# Designing an antibody Fv against a Trm112 family protein

Charged and nonpolar side chains lie close together on the helix and neighboring loops that form this site on the Trm112 family protein from Dadabacteria bacterium. The chemical problem was to cover the nonpolar surface without stripping water from charges and leaving them unpaired. All structures and binding outcomes described here were computed, and none was measured in a laboratory.

Target sequence: MIDKELLEILVCPETGEPLEEAGREIIDRLNELVEIGTLVDRSGERVSEKIEGGLICRGGKYLYPVRENIPILLIENSIPAA

Starting Fv: VH: EVQLVESGGGLIQPGGSLRLSCAASGLNLKGPAISWVRQAPGKGLEWVSVIGRYIEFLYADSVKGRFTISRDNSKNTLYLQMNSLRAEDTAVYYCARFKKYEHSWGQGTLVTVSS VL: DIQMTQSPSSLSASVGDRVTITCQASQDVQLVINWYQQKPGKAPKLLIYDASKKQTGVPSRFSGSGSGTDFTFTISSLQPEDIATYYCQQHNQYVFTFGQGTRLEIK

Folding the sequences together gives this model.
Amino acid sequence: MIDKELLEILVCPETGEPLEEAGREIIDRLNELVEIGTLVDRSGERVSEKIEGGLICRGGKYLYPVRENIPILLIENSIPAA
Amino acid sequence: EVQLVESGGGLIQPGGSLRLSCAASGLNLKGPAISWVRQAPGKGLEWVSVIGRYIEFLYADSVKGRFTISRDNSKNTLYLQMNSLRAEDTAVYYCARFKKYEHSWGQGTLVTVSS
Amino acid sequence: DIQMTQSPSSLSASVGDRVTITCQASQDVQLVINWYQQKPGKAPKLLIYDASKKQTGVPSRFSGSGSGTDFTFTISSLQPEDIATYYCQQHNQYVFTFGQGTRLEIK
């Protein structure tokens, strides 16, 4: 999905901490909220399309979506994940 | 078309127990989250509980510890087990499913908690 | 803990009147706001979703607007069949909260 070598150098734009790929459980839960129609990113925009993948930091509260293998590392486009 | 039919309501004394059922047709309860919502006579709508696909079980503070939501996917049926009932639990209980722009509600079942 | 405060709690109007109902959220609800119509003895029916979008089959006289914490529901020309109680509803992930309702009657 995302290049392993790229992932090793990516950091959270908010905290500077390393990022890792979000597990299936988190993605599936967020996609249930997409289906319900109540998932909103930090900018207040509705997340209306299925999330294929995302990056979070360890213990992080926000997911950065990956779309077409490109990580969207903008704080305002991050999604509450926990 | 989607139909949700609640049953199991009735008259019960305070402290008693009741189990409500919500049978679905035209939709698969394995899908997105489905909820119980209640409406006391002459009052507004109040969310009670929700069960999600991935074992999410959430309850309003007013019913936590007394009510248990569950689902039997083989029977396509949602349940609400209500214990330690109180007068303020008197309401019409609806099951409802919210999927983006499609909101489906049952017709409700009346629970009366009275001496 | 989002509270929804709806105004007025009851309203009497004549056929053809413009009717306005407001709903205030205790904090920013990010446009996940719905409006329901409930007729006596019936389950609620969704009319407006996402603050301003009409559900399929909803007459053009119904509309919604607003953002942030302040939302408005309007019936541009009241019809006899519009007698009902109207609720705003905020939906936060799995949990939702209703306003207390506005009972609409015809003079």
């Amino acid at each position: 999905m995302i290049d392993k070598e790229l992932l090793e150098i990516l950091v959270c734009p908010e905290t500077g901490e390393p990022l890792e790929e979000a597990g299936r459980e988190i993605i599936d839960r967020l996609n249930e909220l997409v289906e319900i129609g109540t998932l909103v990113d930090r900018s207040g925009e509705r997340v209306s399309e299925k999330i294929e993948g995302g990056l979070i930091c360890r213990g992080g509260k926000y997911l950065y979506p990956v779309r077409e293998n490109i990580p969207i590392l903008l704080i305002e486009n991050s999604i509450p994940a926990a | 078309e989607v139909q949700l039919v609640e049953s199991g309501g009735g008259l019960i004394q305070p402290g008693g127990s009741l189990r409500l059922s919500c049978a679905a047709s035209g939709l698969n309860l394995k899908g997105p989250a489905i909820s119980w919502v209640r409406q006391a006579p002459g009052k507004g709508l109040e969310w009670v509980s929700v069960i999600g696909r991935y074992i999410e079980f959430l309850y309003a503070d007013s019913v936590k510890g007394r009510f248990t939501i569950s689902r039997d996917n083989s029977k396509n049926t949602l349940y609400l087990q209500m214990n330690s009932l109180r007068a303020e639990d008197t309401a019409v209980y609806y099951c409802a499913r919210f999927k983006k722009y499609e909101h489906s509600w049952g017709q409700g079942t009346l629970v009366t908690v009275s001496s | 803990d989002i509270q929804m405060t709806q105004s007025p709690s009851s309203l009497s109007a004549s056929v053809g009147d413009r009717v306005t109902i407001t709903c205030q959220a205790s904090q920013d609800v990010q446009l996940v706001i719905n409006w329901y119509q409930q007729k006596p003895g019936k389950a609620p029916k969704l009319l407006i979703y996402d603050a301003s979008k009409k559900q399929t089959g909803v007459p053009s006289r119904f509309s919604g607007s607003g953002s942030g914490t302040d939302f408005t529901f309007t019936i541009s020309s009241l019809q006899p069949e519009d007698i009902a109680t109207y609720y705003c509803q905020q939906h936060n992930q799995y949990v939702f909260t209703f306003g207390q309702g506005t009972r609409l009657e015809i003079k």

Numbering is sequential along each chain and follows no antibody scheme. Binder residues are labeled VH or VL, and unlabeled residues belong to the target.

## Round 1

VH tyrosine 54 was changed to arginine, VH lysine 100 to serine and VL tyrosine 94 to tryptophan. VH Tyr54 had rested against Asp28, and VH Lys100 had shared a backbone hydrogen bond with Ile36. VL Tyr94 had covered Arg29, Glu32, Leu33 and Ile36, hydrogen bonding to Glu32.

The variant was predicted to bind more weakly than the start, which remained the running best. It could not be placed reliably on the target, so its contacts were unknown.

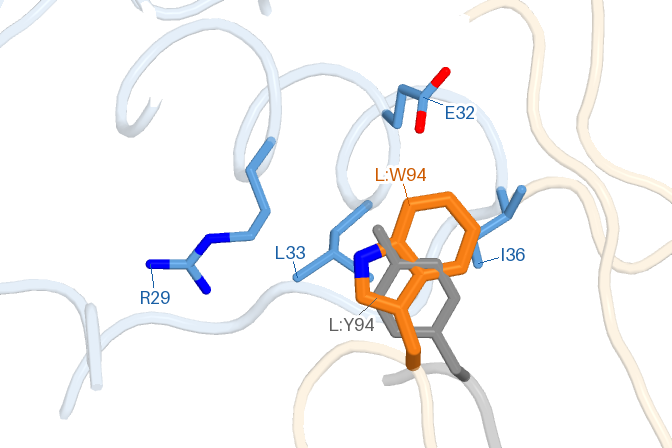
VL tyrosine 94 to tryptophan, with the old side chain gray, the new one orange, and target Arg29, Glu32, Leu33 and Ile36 blue. Throughout, dashed lines are the polar contacts of just the one model drawn; a bond that most other predictions lack is treated as absent in the text.

## Round 2

VH tyrosine 54, VL valine 32 and VL tyrosine 94 all went to phenylalanine. The tyrosines had lain along the helix, while the valine had grazed Gly37, Thr38, Val40 and Arg46.

The combination was computed to be unfavorable. No dependable binding geometry emerged, and the effect of removing the hydroxyls could not be separated from that of enlarging VL Val32.

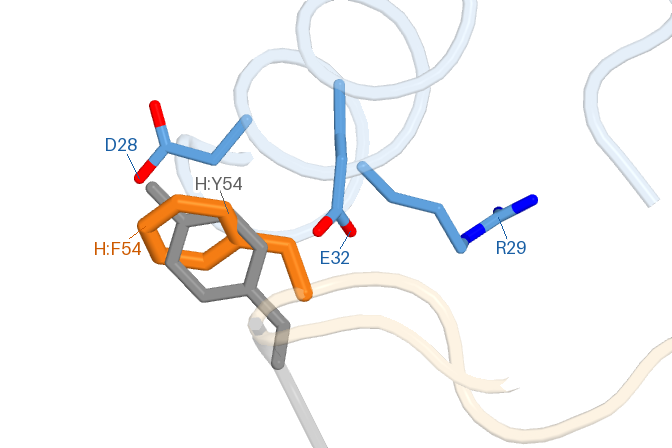
VH tyrosine 54 to phenylalanine, beside target Asp28, Arg29 and Glu32.

## Round 3

The mutations were VH glycine 31 to tyrosine, VH tyrosine 54 to asparagine and VL tyrosine 94 to phenylalanine. The glycine had only brushed Glu32, on the helix that both tyrosines contacted.

Predicted binding was weaker than for the start, and the placement was again uncertain. Every variant so far had replaced both tyrosines, so neither could be blamed individually.

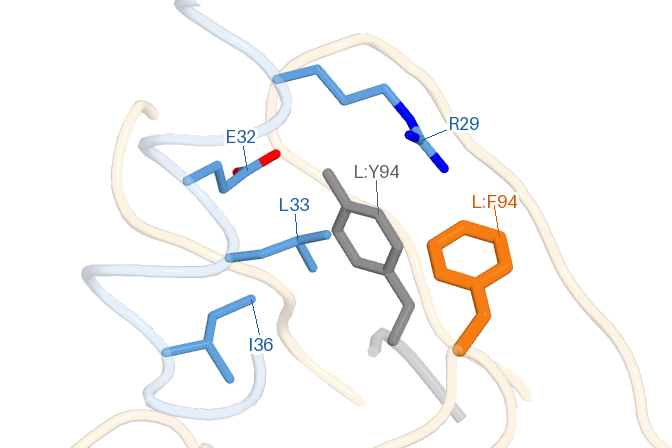
VL tyrosine 94 to phenylalanine, overlaid on the earlier pose, with target Arg29, Glu32, Leu33 and Ile36.

## Round 4

This round changed VH lysine 100 to tyrosine, VL histidine 91 to threonine and VL asparagine 92 to arginine. The lysine had bonded to Ile36 backbone to backbone, the histidine had leaned on Thr38, and the asparagine had lacked a consistent partner.

Predicted to bind more tightly, this design became the running best. VH Tyr100 kept the backbone bond and also lay against Arg46, hydrogen bonding to it. VL Thr91 made a backbone hydrogen bond with Thr38, and VL Arg92 reached Pro80.

The binder shifted, adding contacts of VH Arg53 with Glu35 and of VH Tyr54 with Asn31 and Glu32. VL Gln30 lost Gly44, and VL Gln93 lost Leu33 and Thr38. The new interactions probably outweighed these losses, though no single mutation could be credited.

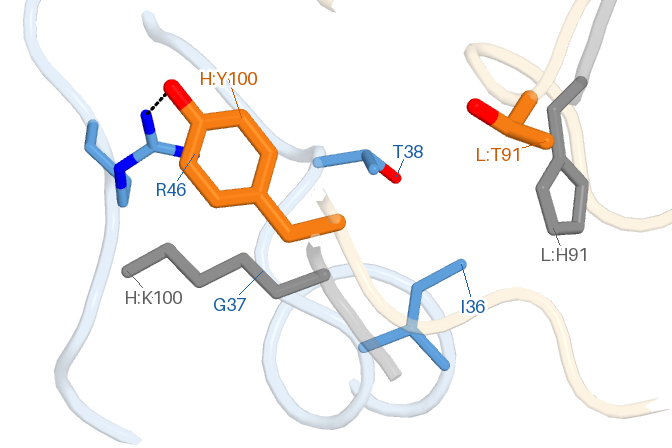
VH lysine 100 to tyrosine and VL histidine 91 to threonine, with the old binder overlaid on the new pose, near target Ile36, Gly37, Thr38 and Arg46.

## Round 5

VH alanine 33 went to isoleucine and VL leucine 31 to phenylalanine. The alanine had scarcely reached Glu32, and the leucine had made no lasting contact.

The pair was computed to be favorable and was carried forward. VH Ile33 settled against Glu32, Glu35 and Ile36, while VL Phe31 covered Val40 and Gly44. The larger side chains probably buried more nonpolar surface, which even glutamate offers along its carbon stem.

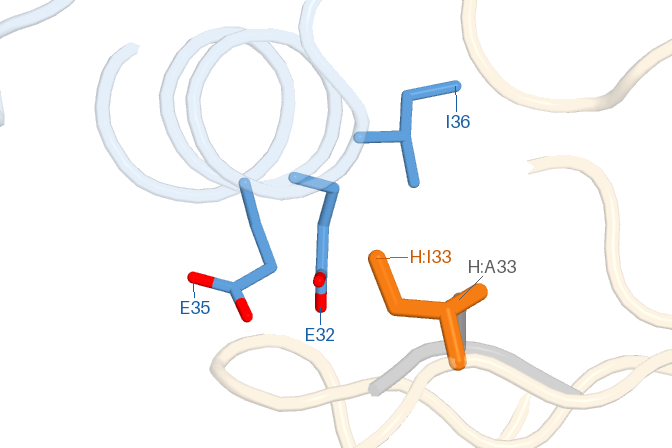
VH alanine 33 to isoleucine, with target Glu32, Glu35 and Ile36.

## Round 6

VH glycine 52, in marginal contact with Glu32, was changed to phenylalanine. VL valine 29, which had no regular target partner, was changed to isoleucine.

The result was predicted to bind more weakly than the running best and was set aside. VH Phe52 rested on Glu32, and VL Ile29 still had no partner. These contacts did not explain the decline.

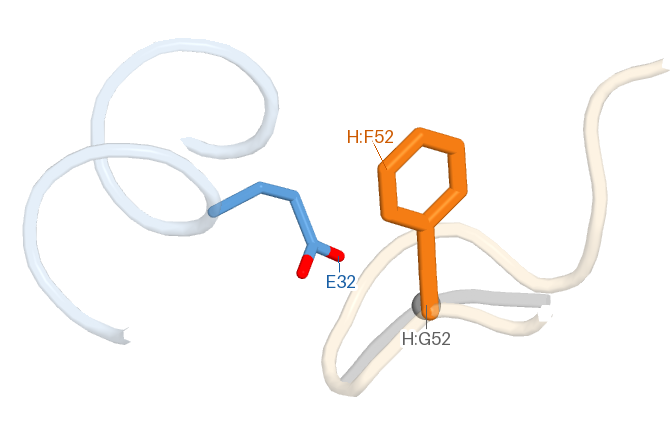
VH glycine 52 to phenylalanine, beside target Glu32.

## Round 7

VH glycine 52 to phenylalanine returned, now with VH lysine 30 to arginine and VL tyrosine 94 to leucine. The glycine had skimmed Glu32, the lysine had held no stable contact, and the tyrosine by now lay only against Glu32.

This set was predicted to bind more tightly and became the running best. VL Leu94 contacted Arg29, Glu32 and Leu33, VH Phe52 met Glu32, and VH Arg30 stayed unengaged. Leucine may have fitted the helix better than tyrosine, but it was not tested alone. The two outcomes with VH Phe52 suggested that its accompanying mutations mattered.

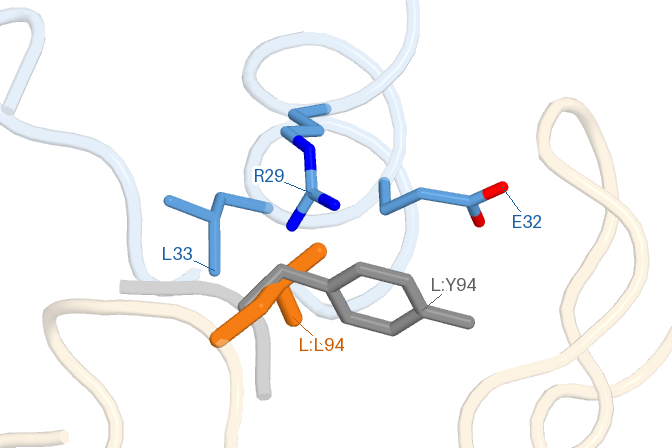
VL tyrosine 94 to leucine, with target Arg29, Glu32 and Leu33.

## Round 8

The mutations were VH phenylalanine 52 to arginine, VL glutamine 30 to isoleucine and VL valine 32 to leucine. The old residues had contacted Glu32, Val40 and Thr38, respectively, and the glutamine had hydrogen bonded to the Asp41 backbone.

The variant was computed to be strongly unfavorable, although VH Arg52 formed a salt bridge with Glu32. Both new VL residues touched Val40, but their predecessors' links to Asp41 and Thr38 were gone. VH Ile33 also lost Glu35, VH Tyr54 lost Lys50, and VH Ile55 lost a backbone hydrogen bond with Glu32. The new charge pair apparently could not compensate.

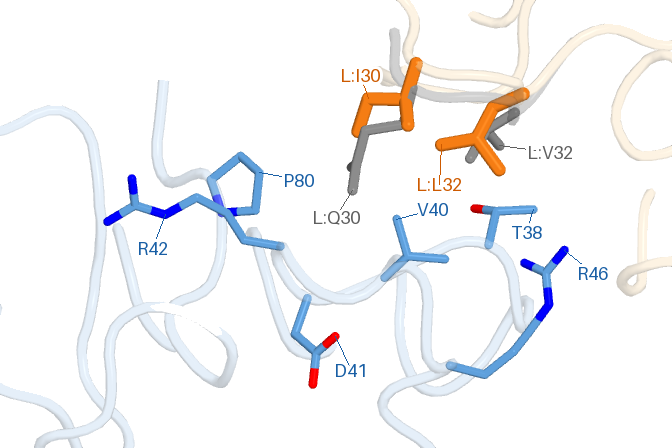
VL glutamine 30 to isoleucine and VL valine 32 to leucine, among target Thr38, Val40, Asp41, Arg42, Arg46 and Pro80.

## Round 9

VL arginine 92 went to histidine and VL leucine 94 to methionine. The arginine had lain against Pro80 and hydrogen bonded to its backbone, and the leucine had spanned Arg29, Glu32 and Leu33.

Predicted binding was far weaker than for the running best. Both replacements kept those packing partners, but the hydrogen bond disappeared. VH Ile33, VH Ile55 and VH Lys99 lost packing with Glu32, Arg29 and Ile36, respectively, suggesting that the disturbance spread across the interface.

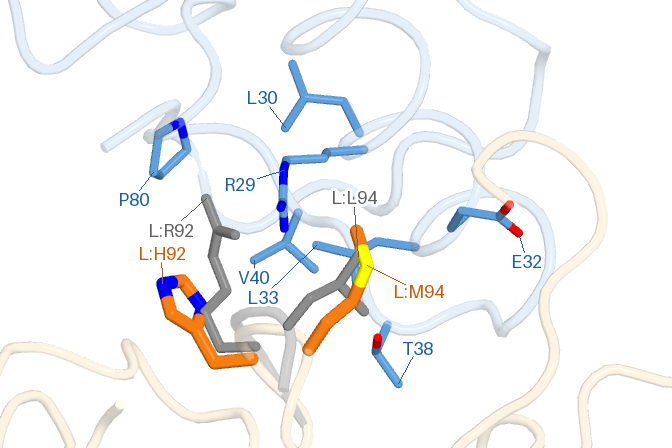
VL leucine 94 to methionine and VL arginine 92 to histidine, with target residues including Arg29, Glu32, Leu33 and Pro80.

## Round 10

This round changed VL aspartate 50 to asparagine, VL threonine 91 to serine and VL phenylalanine 96 to leucine. The aspartate had formed a salt bridge with Arg46, the threonine had held Thr38, and the phenylalanine had covered Leu33 and Ile36.

The set was computed to be highly unfavorable and gave no trustworthy pose. Removing a charge while trimming nonpolar surface was a plausible cause.

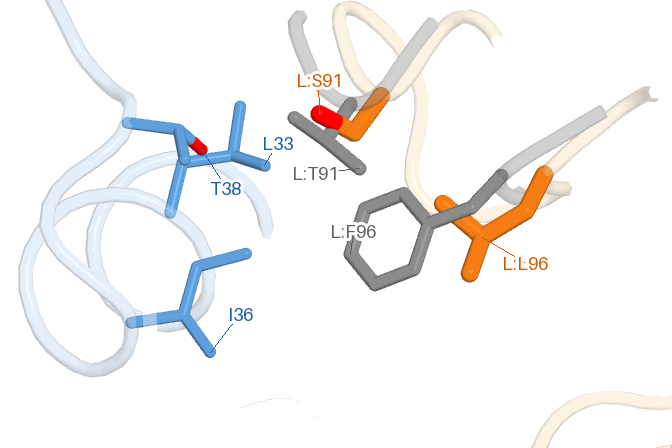
VL threonine 91 to serine and VL phenylalanine 96 to leucine, overlaid on the earlier pose, with target Leu33, Ile36 and Thr38.

## Round 11

VL glutamine 30 was changed to leucine, VL aspartate 50 to glutamate and VL glutamine 93 to methionine. The first had engaged Val40 and Asp41, the second Arg46 and the third Ala82.

The variant was predicted to bind more weakly, and in a different pose. VL Leu30 lay on Pro80, Ala81 and Ala82, and VL Met93 on Leu33 and Thr38. VL Glu50 paired with Arg42 and hydrogen bonded to Tyr62. This arrangement seemingly offered less than the one it displaced.

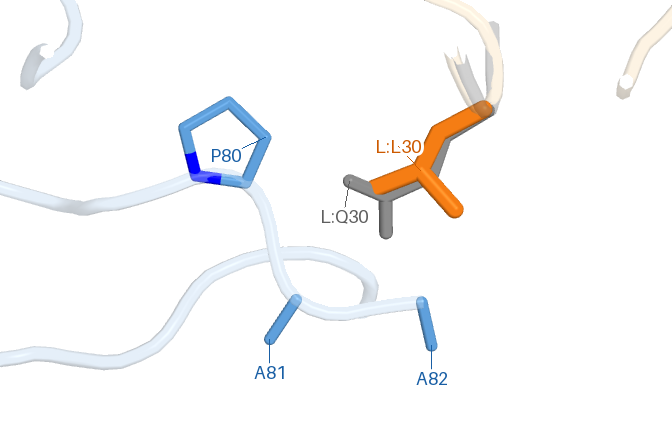
VL glutamine 30 to leucine, with the old binder overlaid on the new pose, near target Pro80, Ala81 and Ala82.

## Round 12

The mutations were VH tyrosine 100 to tryptophan, VL valine 32 to tyrosine and VL arginine 92 to leucine. The original tyrosine had held Ile36 and Arg46, the valine Thr38 and the arginine Pro80.

Much weaker binding was predicted, with no settled placement. The larger rings may have crowded the interface, and leucine could not supply arginine's side-chain hydrogen bond.

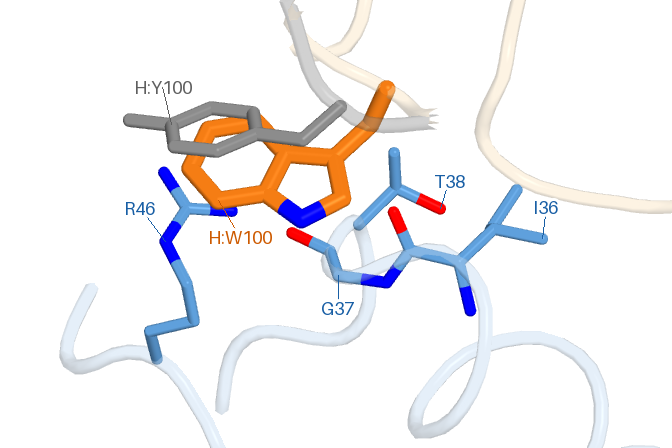
VH tyrosine 100 to tryptophan, overlaid on the earlier pose, with target Ile36, Gly37, Thr38 and Arg46.

## Round 13

VH phenylalanine 52 went to arginine, VH phenylalanine 98 to leucine and VL arginine 92 to serine. They had respectively rested on Glu32, grazed Ile36 and bonded to Pro80.

The outcome was computed to be strongly unfavorable. VH Arg52 again paired with Glu32, VH Leu98 still grazed Ile36, and VL Ser92 only brushed Leu33. VL Gln30 gained a hydrogen bond to the Val40 backbone, but VH Tyr54 lost Lys50 and VH Ile55 lost Glu32. Similar losses in round 8 hinted that VH Arg52 unsettled its own loop, though giving up Pro80 may also have contributed.

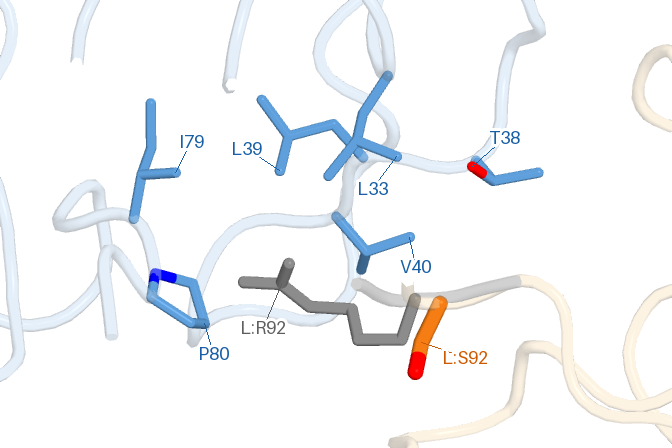
VL arginine 92 to serine, among target Leu33, Thr38, Leu39, Val40, Ile79 and Pro80.

## Round 14

This round changed VH tyrosine 54 to phenylalanine, VL aspartate 50 to glutamate and VL threonine 91 to serine. The tyrosine had contacted Asp28, Asn31, Glu32 and Lys50, the aspartate Arg46 and the threonine Thr38.

Although each mutation was conservative, the variant was predicted to bind far more weakly and could not be positioned with confidence. Exact side-chain shape or polarity probably mattered at one or more of these positions.

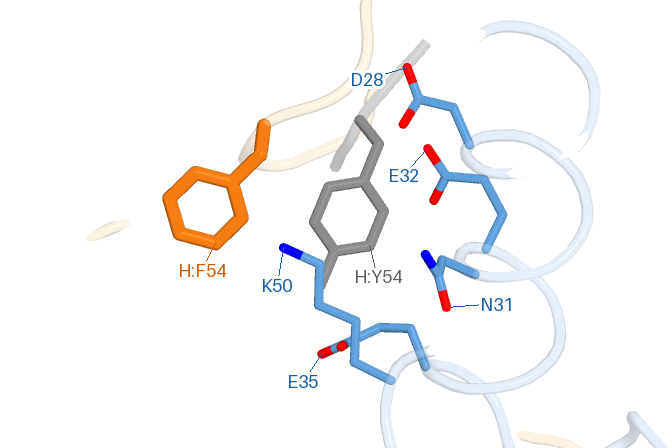
VH tyrosine 54 to phenylalanine, overlaid on the earlier pose, with target Asp28, Asn31, Glu32, Glu35 and Lys50.

## Round 15

VH leucine 58 was changed to tyrosine, VL phenylalanine 31 to valine and VL leucine 94 to methionine. VH Leu58 had just reached Arg29, VL Phe31 had covered Val40 and Gly44, and VL Leu94 had met Arg29, Glu32 and Leu33.

The combination was computed to be very unfavorable, and its pose was unresolved. Shrinking VL Phe31 may have cost packing, and VL Met94 had also featured in the steep decline of round 9, but neither was isolated.

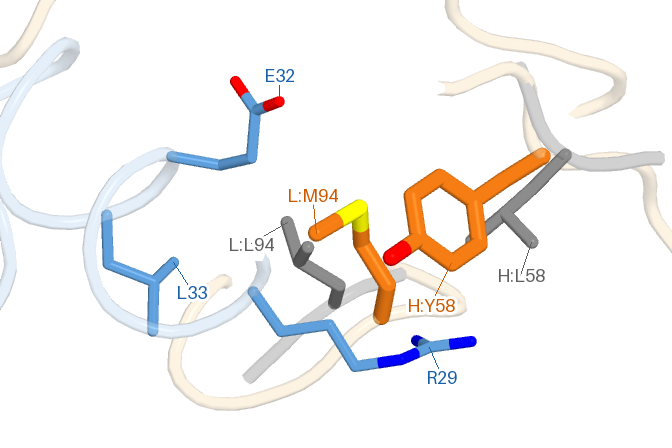
VL leucine 94 to methionine and VH leucine 58 to tyrosine, overlaid on the earlier pose, with target Arg29, Glu32 and Leu33.

## The final design and what the target favored

The round 7 design was the best overall, carrying the mutations of rounds 4, 5 and 7. It was predicted to bind far more tightly than the start, with moderate confidence in its modelled interface.

Final Fv: VH: EVQLVESGGGLIQPGGSLRLSCAASGLNLRGPIISWVRQAPGKGLEWVSVIFRYIEFLYADSVKGRFTISRDNSKNTLYLQMNSLRAEDTAVYYCARFKYYEHSWGQGTLVTVSS VL: DIQMTQSPSSLSASVGDRVTITCQASQDVQFVINWYQQKPGKAPKLLIYDASKKQTGVPSRFSGSGSGTDFTFTISSLQPEDIATYYCQQTRQLVFTFGQGTRLEIK

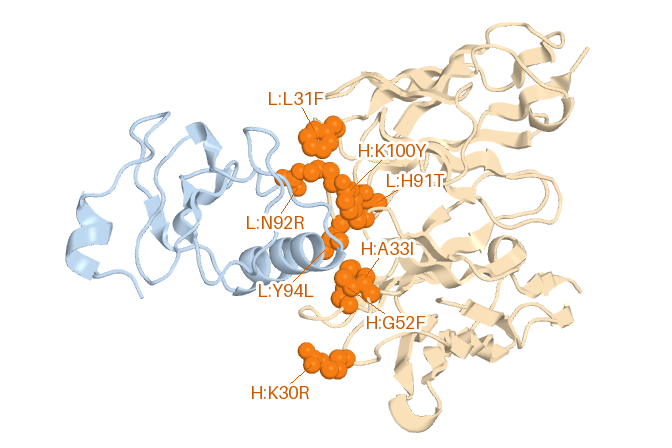
The final complex, with the target pale blue, the binder pale orange and side chains that differ from the start as orange spheres.

Along the helix, the predictions favored largely nonpolar cover despite the target's charges: aliphatic VH Ile33, VH Ile55 and VL Leu94, and aromatic VH Phe52, VH Tyr54 and VL Phe96. Backbone hydrogen bonds with Glu32 and Ile36 and a salt bridge from VH Arg53 to Glu35 accompanied this packing.

On the loops, they favored VH Tyr100 and acidic VL Asp50 at Arg46, aromatic VL Phe31 over Val40 and Gly44, and compact VL Val32 and VL Thr91 at Thr38. The long hydrogen bond donors VL Gln30 and VL Arg92 reached the backbone of Asp41 and Pro80, respectively.

Because mutations always came in groups, these individual preferences remained inferences. Within that limit, the predictions argued against arginine at VH 52, methionine at VL 94, serine at VL 91, larger residues at VL 32, and replacing VH Tyr54, VL Gln30, VL Asp50 or VL Arg92. They favored adding close packing while preserving the hydrogen bonds to the target's backbone.